Scientist: An isoleucine, set in a strand among other hydrophobic side chains, marks the site where an antibody Fv meets our target, a polymer-forming cytoskeletal protein from Clostridia.

The target sequence is: MFSVKESKNMTRIDSLIGEQCKVVGDLSGKGLLKIDGSIEGNITWDDDVILGVLSTINGNLTCKNAIVAGKIHGNVVCNGSLSVEGSGKIVGDITIETLSVKEGGIINGNCSVVKKENHYETLED

The starting antibody, numbered sequentially along each chain, is: VH: QVQLVQSGAEVKKPGASVKVSCKASGYTFTDHDIHWVRQAPGQGLEWMGYIDPESGRTKYNEKFRGKATMTSDTSASTAYMELSSLRSDDTAVYYCARGEGWSQSLDYWGQGTTVTVSS VL: DIVMTQSPSTLSASVGDRVTITCKASQDLMGLLAWYQQKPGKAPKLLISDGDELQSGVPSRFSGSGSGTEFTLTISSLQPDDFATYFCQQTVLDDGTFGQGTKLEIK

Computed backbone of the complex, before any changes:
Amino acid sequence: MFSVKESKNMTRIDSLIGEQCKVVGDLSGKGLLKIDGSIEGNITWDDDVILGVLSTINGNLTCKNAIVAGKIHGNVVCNGSLSVEGSGKIVGDITIETLSVKEGGIINGNCSVVKKENHYETLED
Amino acid sequence: QVQLVQSGAEVKKPGASVKVSCKASGYTFTDHDIHWVRQAPGQGLEWMGYIDPESGRTKYNEKFRGKATMTSDTSASTAYMELSSLRSDDTAVYYCARGEGWSQSLDYWGQGTTVTVSS
Amino acid sequence: DIVMTQSPSTLSASVGDRVTITCKASQDLMGLLAWYQQKPGKAPKLLISDGDELQSGVPSRFSGSGSGTEFTLTISSLQPDDFATYFCQQTVLDDGTFGQGTKLEIK
Repeated sequence: MFSVKESKNMTRIDSLIGEQCKVVGDLSGKGLLKIDGSIEGNITWDDDVILGVLSTINGNLTCKNAIVAGKIHGNVVCNGSLSVEGSGKIVGDITIETLSVKEGGIINGNCSVVKKENHYETLED
Repeated sequence: QVQLVQSGAEVKKPGASVKVSCKASGYTFTDHDIHWVRQAPGQGLEWMGYIDPESGRTKYNEKFRGKATMTSDTSASTAYMELSSLRSDDTAVYYCARGEGWSQSLDYWGQGTTVTVSS
Repeated sequence: DIVMTQSPSTLSASVGDRVTITCKASQDLMGLLAWYQQKPGKAPKLLISDGDELQSGVPSRFSGSGSGTEFTLTISSLQPDDFATYFCQQTVLDDGTFGQGTKLEIK
């Protein structure tokens, strides 16, 4: 009988803060980040961020696109889309290009929508 | 050799309840969530929820909250799903499946348990 | 909730054909999508995780691709064993929504 374990559970997620993890300090980086744990500090990320249902962030988040199923107390700046899931809650101001809020999702703060001007980059070859 | 073996088919009358079991083997039971997926006759797959056997924590698709109750017994490496107040539209095949990795793709499935609700 | 829409609903093809099945999401999945194969009377089988990661024991004629809101499953040379219904599933969040399925029929 053979017991072969292959690493087939590798995912597209490049960085992970697990459910049992608490970080006190700032995070920066690139690649897909998923946070299921707690962060006390600011997150400045060059790419996409997923905040899991149990995640808690006390600080500001800057990233490209974000999916928020957890709770943030701080401001959020997305250089793209922000999707707030039904379990998600943001207490703070948001600055985004595109916003989606699912039934039950909460944003308590000001929303500023910044659209990319596409006269040149999207209309010309 | 991961294996999930489910309890046998059930025929129930409306208003009854049913408890489906899912016995896991070939891996450490508490290392993976157990998901439940429903498939009504001739229909697609519908995610119902999961249980984390280590903590007992559950999450339900809101459609099934109050209908389904998911539990586990770590000493028996067995997950359970109970359906209450059965109606004819609860007739379906119910699968348990193992969540894998951070994305929780479902890499091993039980054989399914057919629950038929008829008067 | 993330809505997953598959197309086509039914696809007829011959052995040896190249077949593609599309899954479209209501929001960016950040590459986190799984594909399943289900034969009549059987449990689903995981084919691909994370958009393009082929599972162990799955024939190399299966491949996944896509990003953002649109993903495809490709069978490069259809075999008789590939007659089945195929489902996509978003794996971005732990509430794992499925597409409605695509039935692949062999001519």

Colleague: Every structure and binding effect here is computed, not measured. At the start, light-chain Met30 rests against that isoleucine, target Ile50, and against target Leu32, Asp48, Asn65, Ala66 and Ile67. Heavy-chain Trp102 lies on target Leu16, and heavy-chain Arg57 forms a salt bridge with target Glu19.

Scientist: What happens with light-chain Asp52 to Leu and Leu93 to Val?

Colleague: Computed binding goes down. Light-chain Leu93, in CDR-L3, leans on target Ile67 and Glu85, while light-chain Asp52, in CDR-L2, has no stable partner. The shorter valine may not reach as well, but the mutant cannot be placed reliably, and either substitution could be responsible.

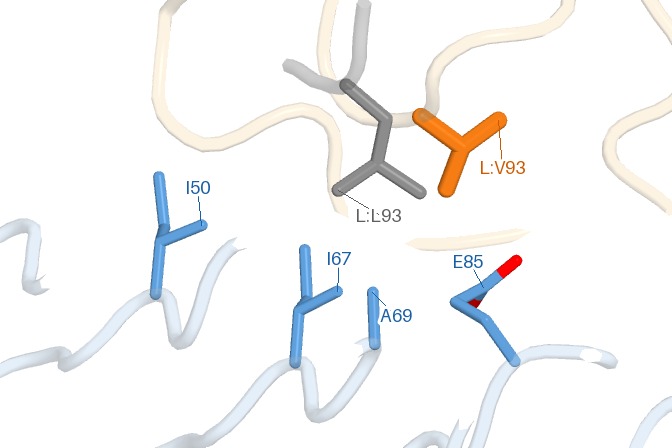
Light-chain Leu93 to Val is overlaid on the earlier pose, with the old side chain gray, the new one orange, and target Ile50, Ile67, Ala69 and Glu85 blue. Here and below, any dashes link polar atoms that lie close in one sampled model; the discussion ignores those that don't recur across predictions.

Scientist: And light-chain Asp52 to Gly with Gln55 to Glu?

Colleague: Computed binding stays about level. Neither CDR-L2 position holds the target steadily beforehand. Afterwards the glycine grazes target Ser7 and Met10, and the glutamate finds no partner. The pose shifts, and heavy-chain Glu100 loses its packing against target Asn9. The start remains the best design so far.

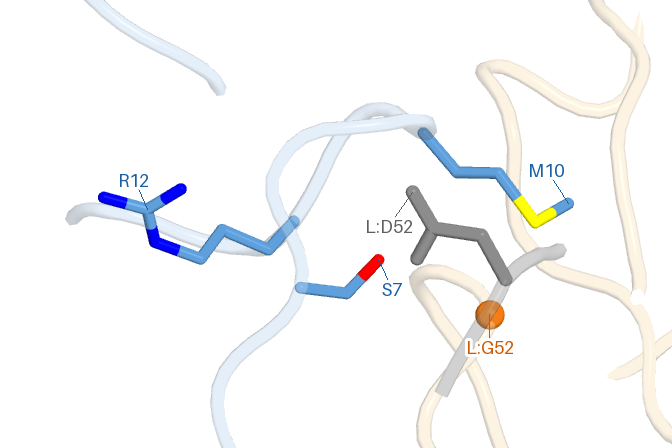
Light-chain Asp52 to Gly is shown with target Ser7, Met10 and Arg12.

Scientist: What about heavy-chain Trp102 to Leu, with light-chain Leu54 to Phe and Leu93 to Asp?

Colleague: That is a predicted loss. Heavy-chain Trp102, in CDR-H3, gives up the broad ring that meets target Leu16, and light-chain Asp93 could bring a negative charge near target Glu85. Light-chain Leu54 has no lasting contact to lose. With the mutant's pose uncertain, reduced packing and repulsion are only possibilities.

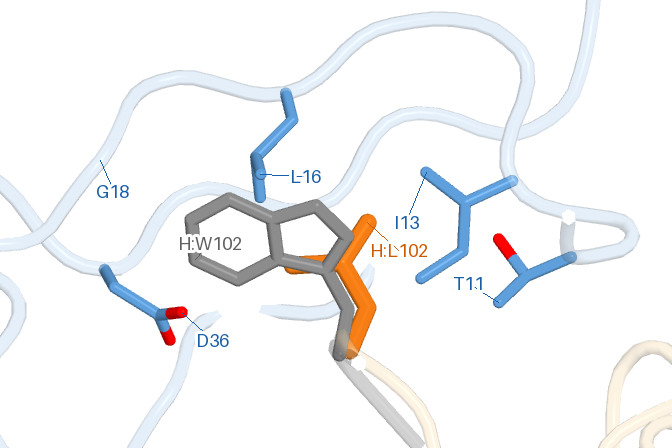
Heavy-chain Trp102 to Leu is overlaid on the earlier pose near target Thr11, Ile13 and Leu16.

Scientist: Suppose we take heavy-chain Glu100 to Thr, with light-chain Met30 to Val and Leu93 to Thr?

Colleague: Computed binding falls. All three original residues touch the target, including heavy-chain Glu100, which hydrogen-bonds to target Asn9. Each replacement is shorter and branches close to the backbone, so lost reach is plausible, though no dependable pose confirms it.

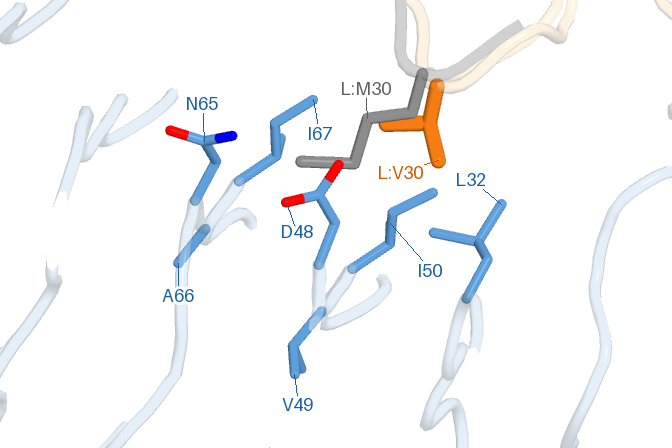
Light-chain Met30 to Val is overlaid on the earlier pose beside target Leu32, Ile50 and Ile67.

Scientist: How do light-chain Met30 to Ile, Asp50 to Leu and Leu54 to Gln fare?

Colleague: They bring a predicted loss. Light-chain Asp50, in CDR-L2, sits against target Thr11 and Arg12 and hydrogen-bonds to the latter's backbone, which a leucine side chain cannot do. Isoleucine also adapts its shape less readily than methionine. Either could matter, but the new contacts are unresolved.

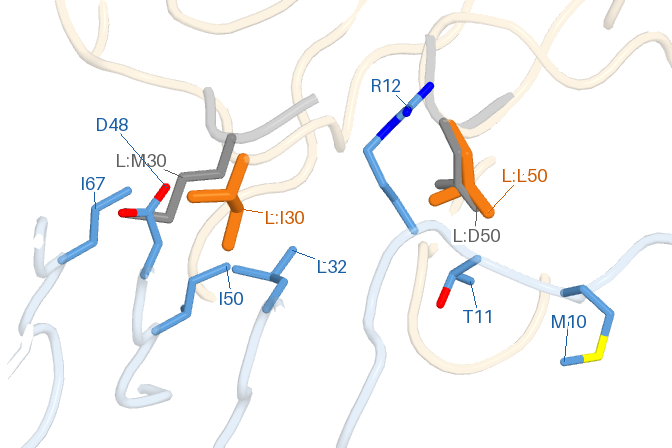
Light-chain Met30 to Ile and Asp50 to Leu are overlaid on the earlier pose with target Thr11, Arg12, Leu32 and Ile50.

Scientist: And light-chain Met30 to Phe with Asp94 to Glu?

Colleague: Computed binding drops. A rigid ring replaces the flexible chain lying on target Leu32, Ile50 and Ile67, while light-chain Asp94, which only brushes target Val53, grows longer. The mutant has no trustworthy placement, and the two effects cannot be separated.

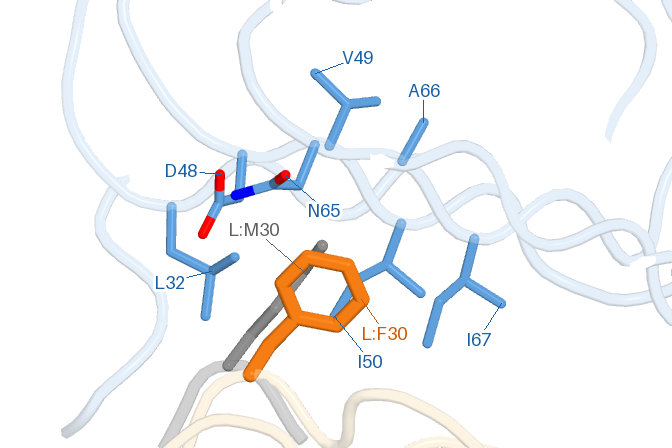
Light-chain Met30 to Phe appears among target Leu32, Asp48, Ile50 and Ile67.

Scientist: What comes of heavy-chain Ser103 to Met with light-chain Gly31 to Arg?

Colleague: A predicted loss, so the start still leads. The serine has no steady partner, and the glycine just reaches target Arg12. An arginine there might crowd or repel that target arginine, or strain CDR-L1, but the modelled complex is too uncertain to say.

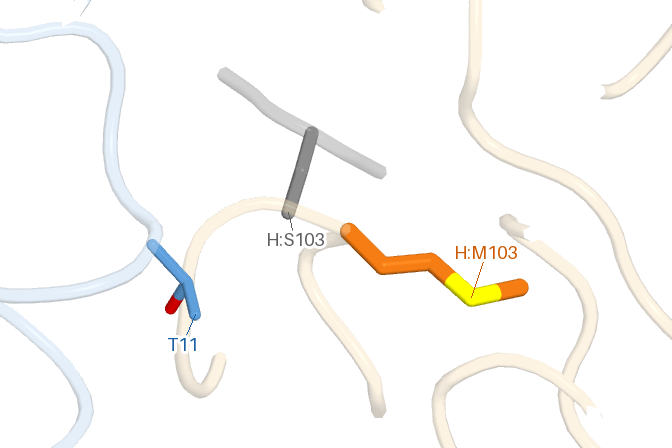
Heavy-chain Ser103 to Met is shown near target Thr11.

Scientist: What does heavy-chain Glu54 to Tyr do?

Colleague: Computed binding goes up, making this the best design so far. Neither residue at this CDR-H2 position holds the target steadily, so contacts do not explain the result. The tyrosine is carried forward.

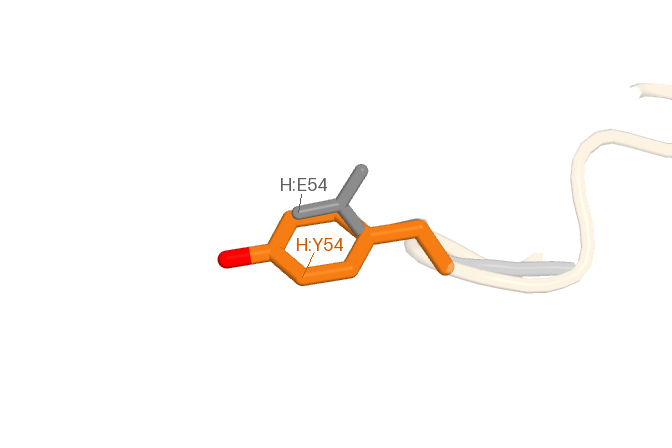
Heavy-chain Glu54 to Tyr is shown with the old binder overlaid on the new pose and no target residue close enough to draw.

Scientist: On that background, what about heavy-chain Asp33 to His and Gly101 to Glu?

Colleague: The pair gives a predicted gain, and both are kept. Neither original residue has a stable contact. Now the histidine, in CDR-H1, lightly touches target Glu19, and the glutamate, in CDR-H3, grazes target Leu16. Removing an acid near target Glu19 may help, although neither substitution can take the credit alone.

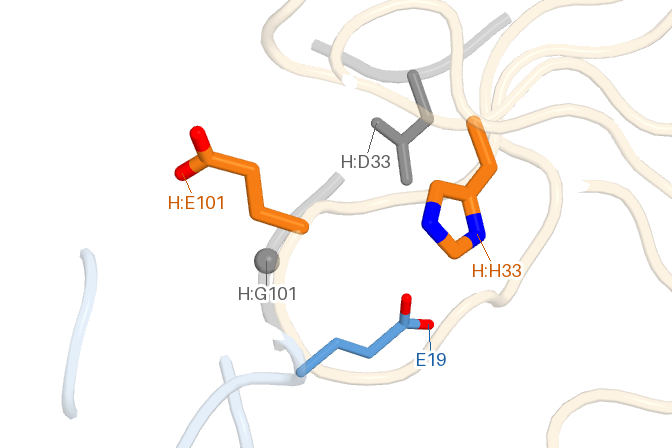
Heavy-chain Gly101 to Glu and Asp33 to His are shown with target Glu19.

Scientist: And light-chain Met30 to Tyr?

Colleague: Computed binding goes down sharply against the best design so far. The methionine spreads across the patch around target Ile50, whereas the tyrosine mutant has no reliable pose. A ring tipped with a hydroxyl may be too long or too polar for that largely hydrophobic surface.

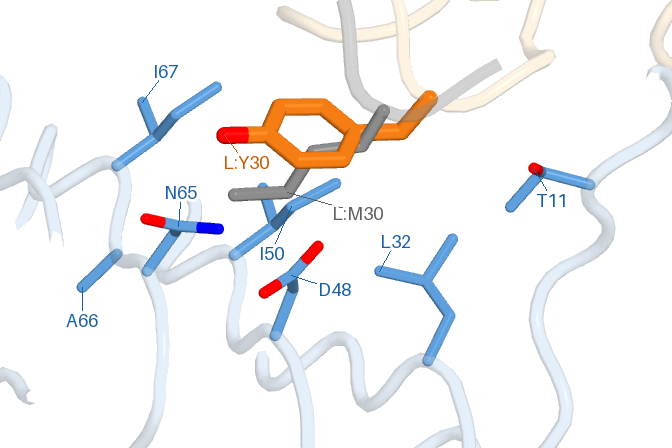
Light-chain Met30 to Tyr is drawn beside target Leu32, Asp48, Ile50 and Ile67.

Scientist: How about heavy-chain Trp102 to Arg with light-chain Glu53 to Lys?

Colleague: Predicted binding is essentially unchanged, and neither is kept. By now the tryptophan covers target Thr11, Ile13, Ser15 and Leu16. Arginine retains the contact with target Thr11 and hydrogen-bonds to the backbone of target Ile13, perhaps offsetting the lost packing. The lysine gives up the glutamate's faint contacts with target Asn9 and Met10.

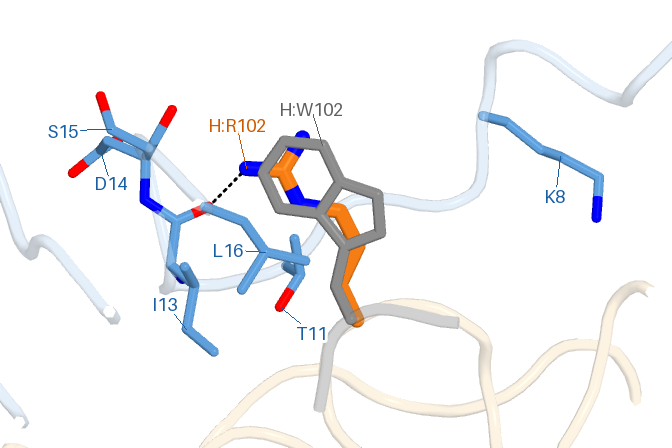
Heavy-chain Trp102 to Arg is shown along target Thr11, Ile13, Ser15 and Leu16.

Scientist: What follows from heavy-chain Ser103 to Thr with light-chain Met30 to Phe?

Colleague: Computed binding holds about steady, so the best design so far stands. Phenylalanine keeps the methionine's partners except target Ala66, and threonine skims target Ile13 as well as Thr11. A nonpolar ring can evidently fit. The earlier predicted loss with phenylalanine may therefore reflect its companion substitution or the different background.

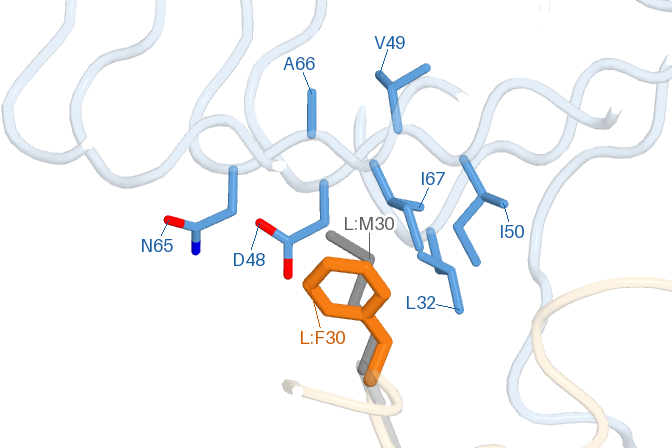
Light-chain Met30 to Phe is shown with target Leu32, Ile50, Ala66 and Ile67.

Scientist: And light-chain Met30 to Glu?

Colleague: That is a large predicted loss. The methionine's broad contact gives way to an uncertain pose. In the same spot, a carboxylate would have to shed water against hydrophobic residues while sitting near target Asp48, and both are probably costly.

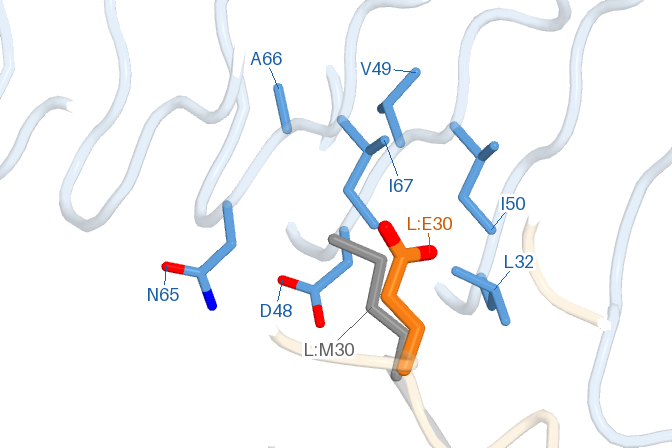
Light-chain Met30 to Glu is overlaid on the earlier pose near target Leu32, Asp48, Ile50 and Ile67.

Scientist: What if light-chain Met30 to Glu comes with heavy-chain His33 to Asn and Ser55 to Trp?

Colleague: Computed binding again falls steeply. The histidine and serine make only glancing contact with target Glu19 and Gln20, respectively, and the mutant cannot be positioned with confidence. Given its effect alone, the glutamate could account for the result.

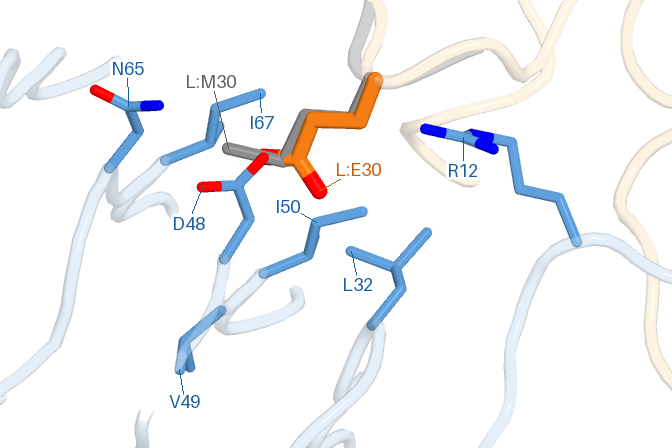
Light-chain Met30 to Glu is overlaid on the earlier pose with target Arg12, Leu32, Asp48 and Ile50.

Scientist: What about heavy-chain Asp52 to Asn, Gly99 to Leu and Ser105 to Ala?

Colleague: They give a large predicted gain, and all are kept. Heavy-chain Asp52, in CDR-H2, sits close to the like-charged target Glu19, whereas the neutral asparagine hydrogen-bonds to it. Heavy-chain His33 now bonds to that glutamate too, and heavy-chain Gln104 settles against target Lys34. In exchange, heavy-chain Arg57 loses its salt bridge with target Glu19, and light-chain Asp1 loses its backbone hydrogen bond to target Lys102. Relief of repulsion is a likely contributor. The two CDR-H3 positions have no steady contact before or after, but they could help by shaping the loop.

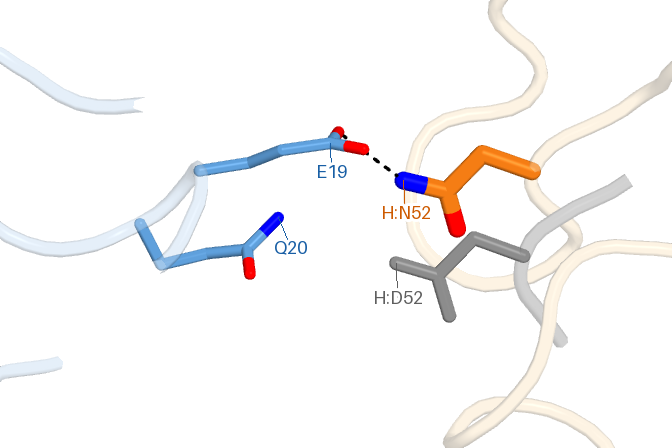
Heavy-chain Asp52 to Asn is shown beside target Glu19 and Gln20.

Scientist: Which design comes out best overall?

Colleague: That mutant does, with a confidently modelled interface and a large predicted gain over the start. It carries heavy-chain Asp33 to His, Asp52 to Asn, Glu54 to Tyr, Gly99 to Leu, Gly101 to Glu and Ser105 to Ala, with the light chain unchanged.

Its sequence is: VH: QVQLVQSGAEVKKPGASVKVSCKASGYTFTDHHIHWVRQAPGQGLEWMGYINPYSGRTKYNEKFRGKATMTSDTSASTAYMELSSLRSDDTAVYYCARLEEWSQALDYWGQGTTVTVSS VL: DIVMTQSPSTLSASVGDRVTITCKASQDLMGLLAWYQQKPGKAPKLLISDGDELQSGVPSRFSGSGSGTEFTLTISSLQPDDFATYFCQQTVLDDGTFGQGTKLEIK

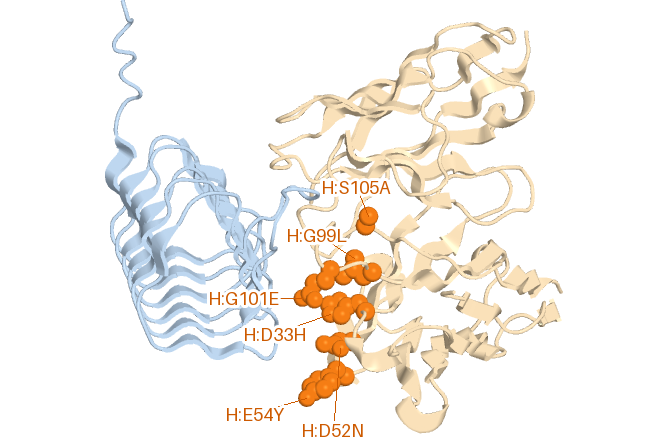
The whole final complex has the target in pale blue and the binder in pale orange, with side chains that differ from the start as orange spheres.

Scientist: So what does this target want from a binder?

Colleague: The predictions favor a sizeable nonpolar side chain at light-chain position 30, against target Leu32, Ile50 and Ile67. Methionine suits it and phenylalanine can be tolerated, but tyrosine and glutamate are best avoided. Valine and isoleucine appear only in combinations with predicted losses.

They also favor keeping light-chain Leu32 and Asp50 against target Arg12, light-chain Leu93 against target Glu85, and a large side chain at heavy-chain position 102. Tryptophan there covers target Ile13, Ser15 and Leu16, though arginine appears workable.

Around target Glu19, they favor hydrogen-bond donors over acids: heavy-chain His33 and Asn52, with heavy-chain Tyr54 ending up against neighboring target Gln20. That preference seems local, since heavy-chain Glu101 remains near target Asp36. Above all, the predictions favor keeping charge off the hydrophobic patch and giving target Glu19 neutral, polar partners.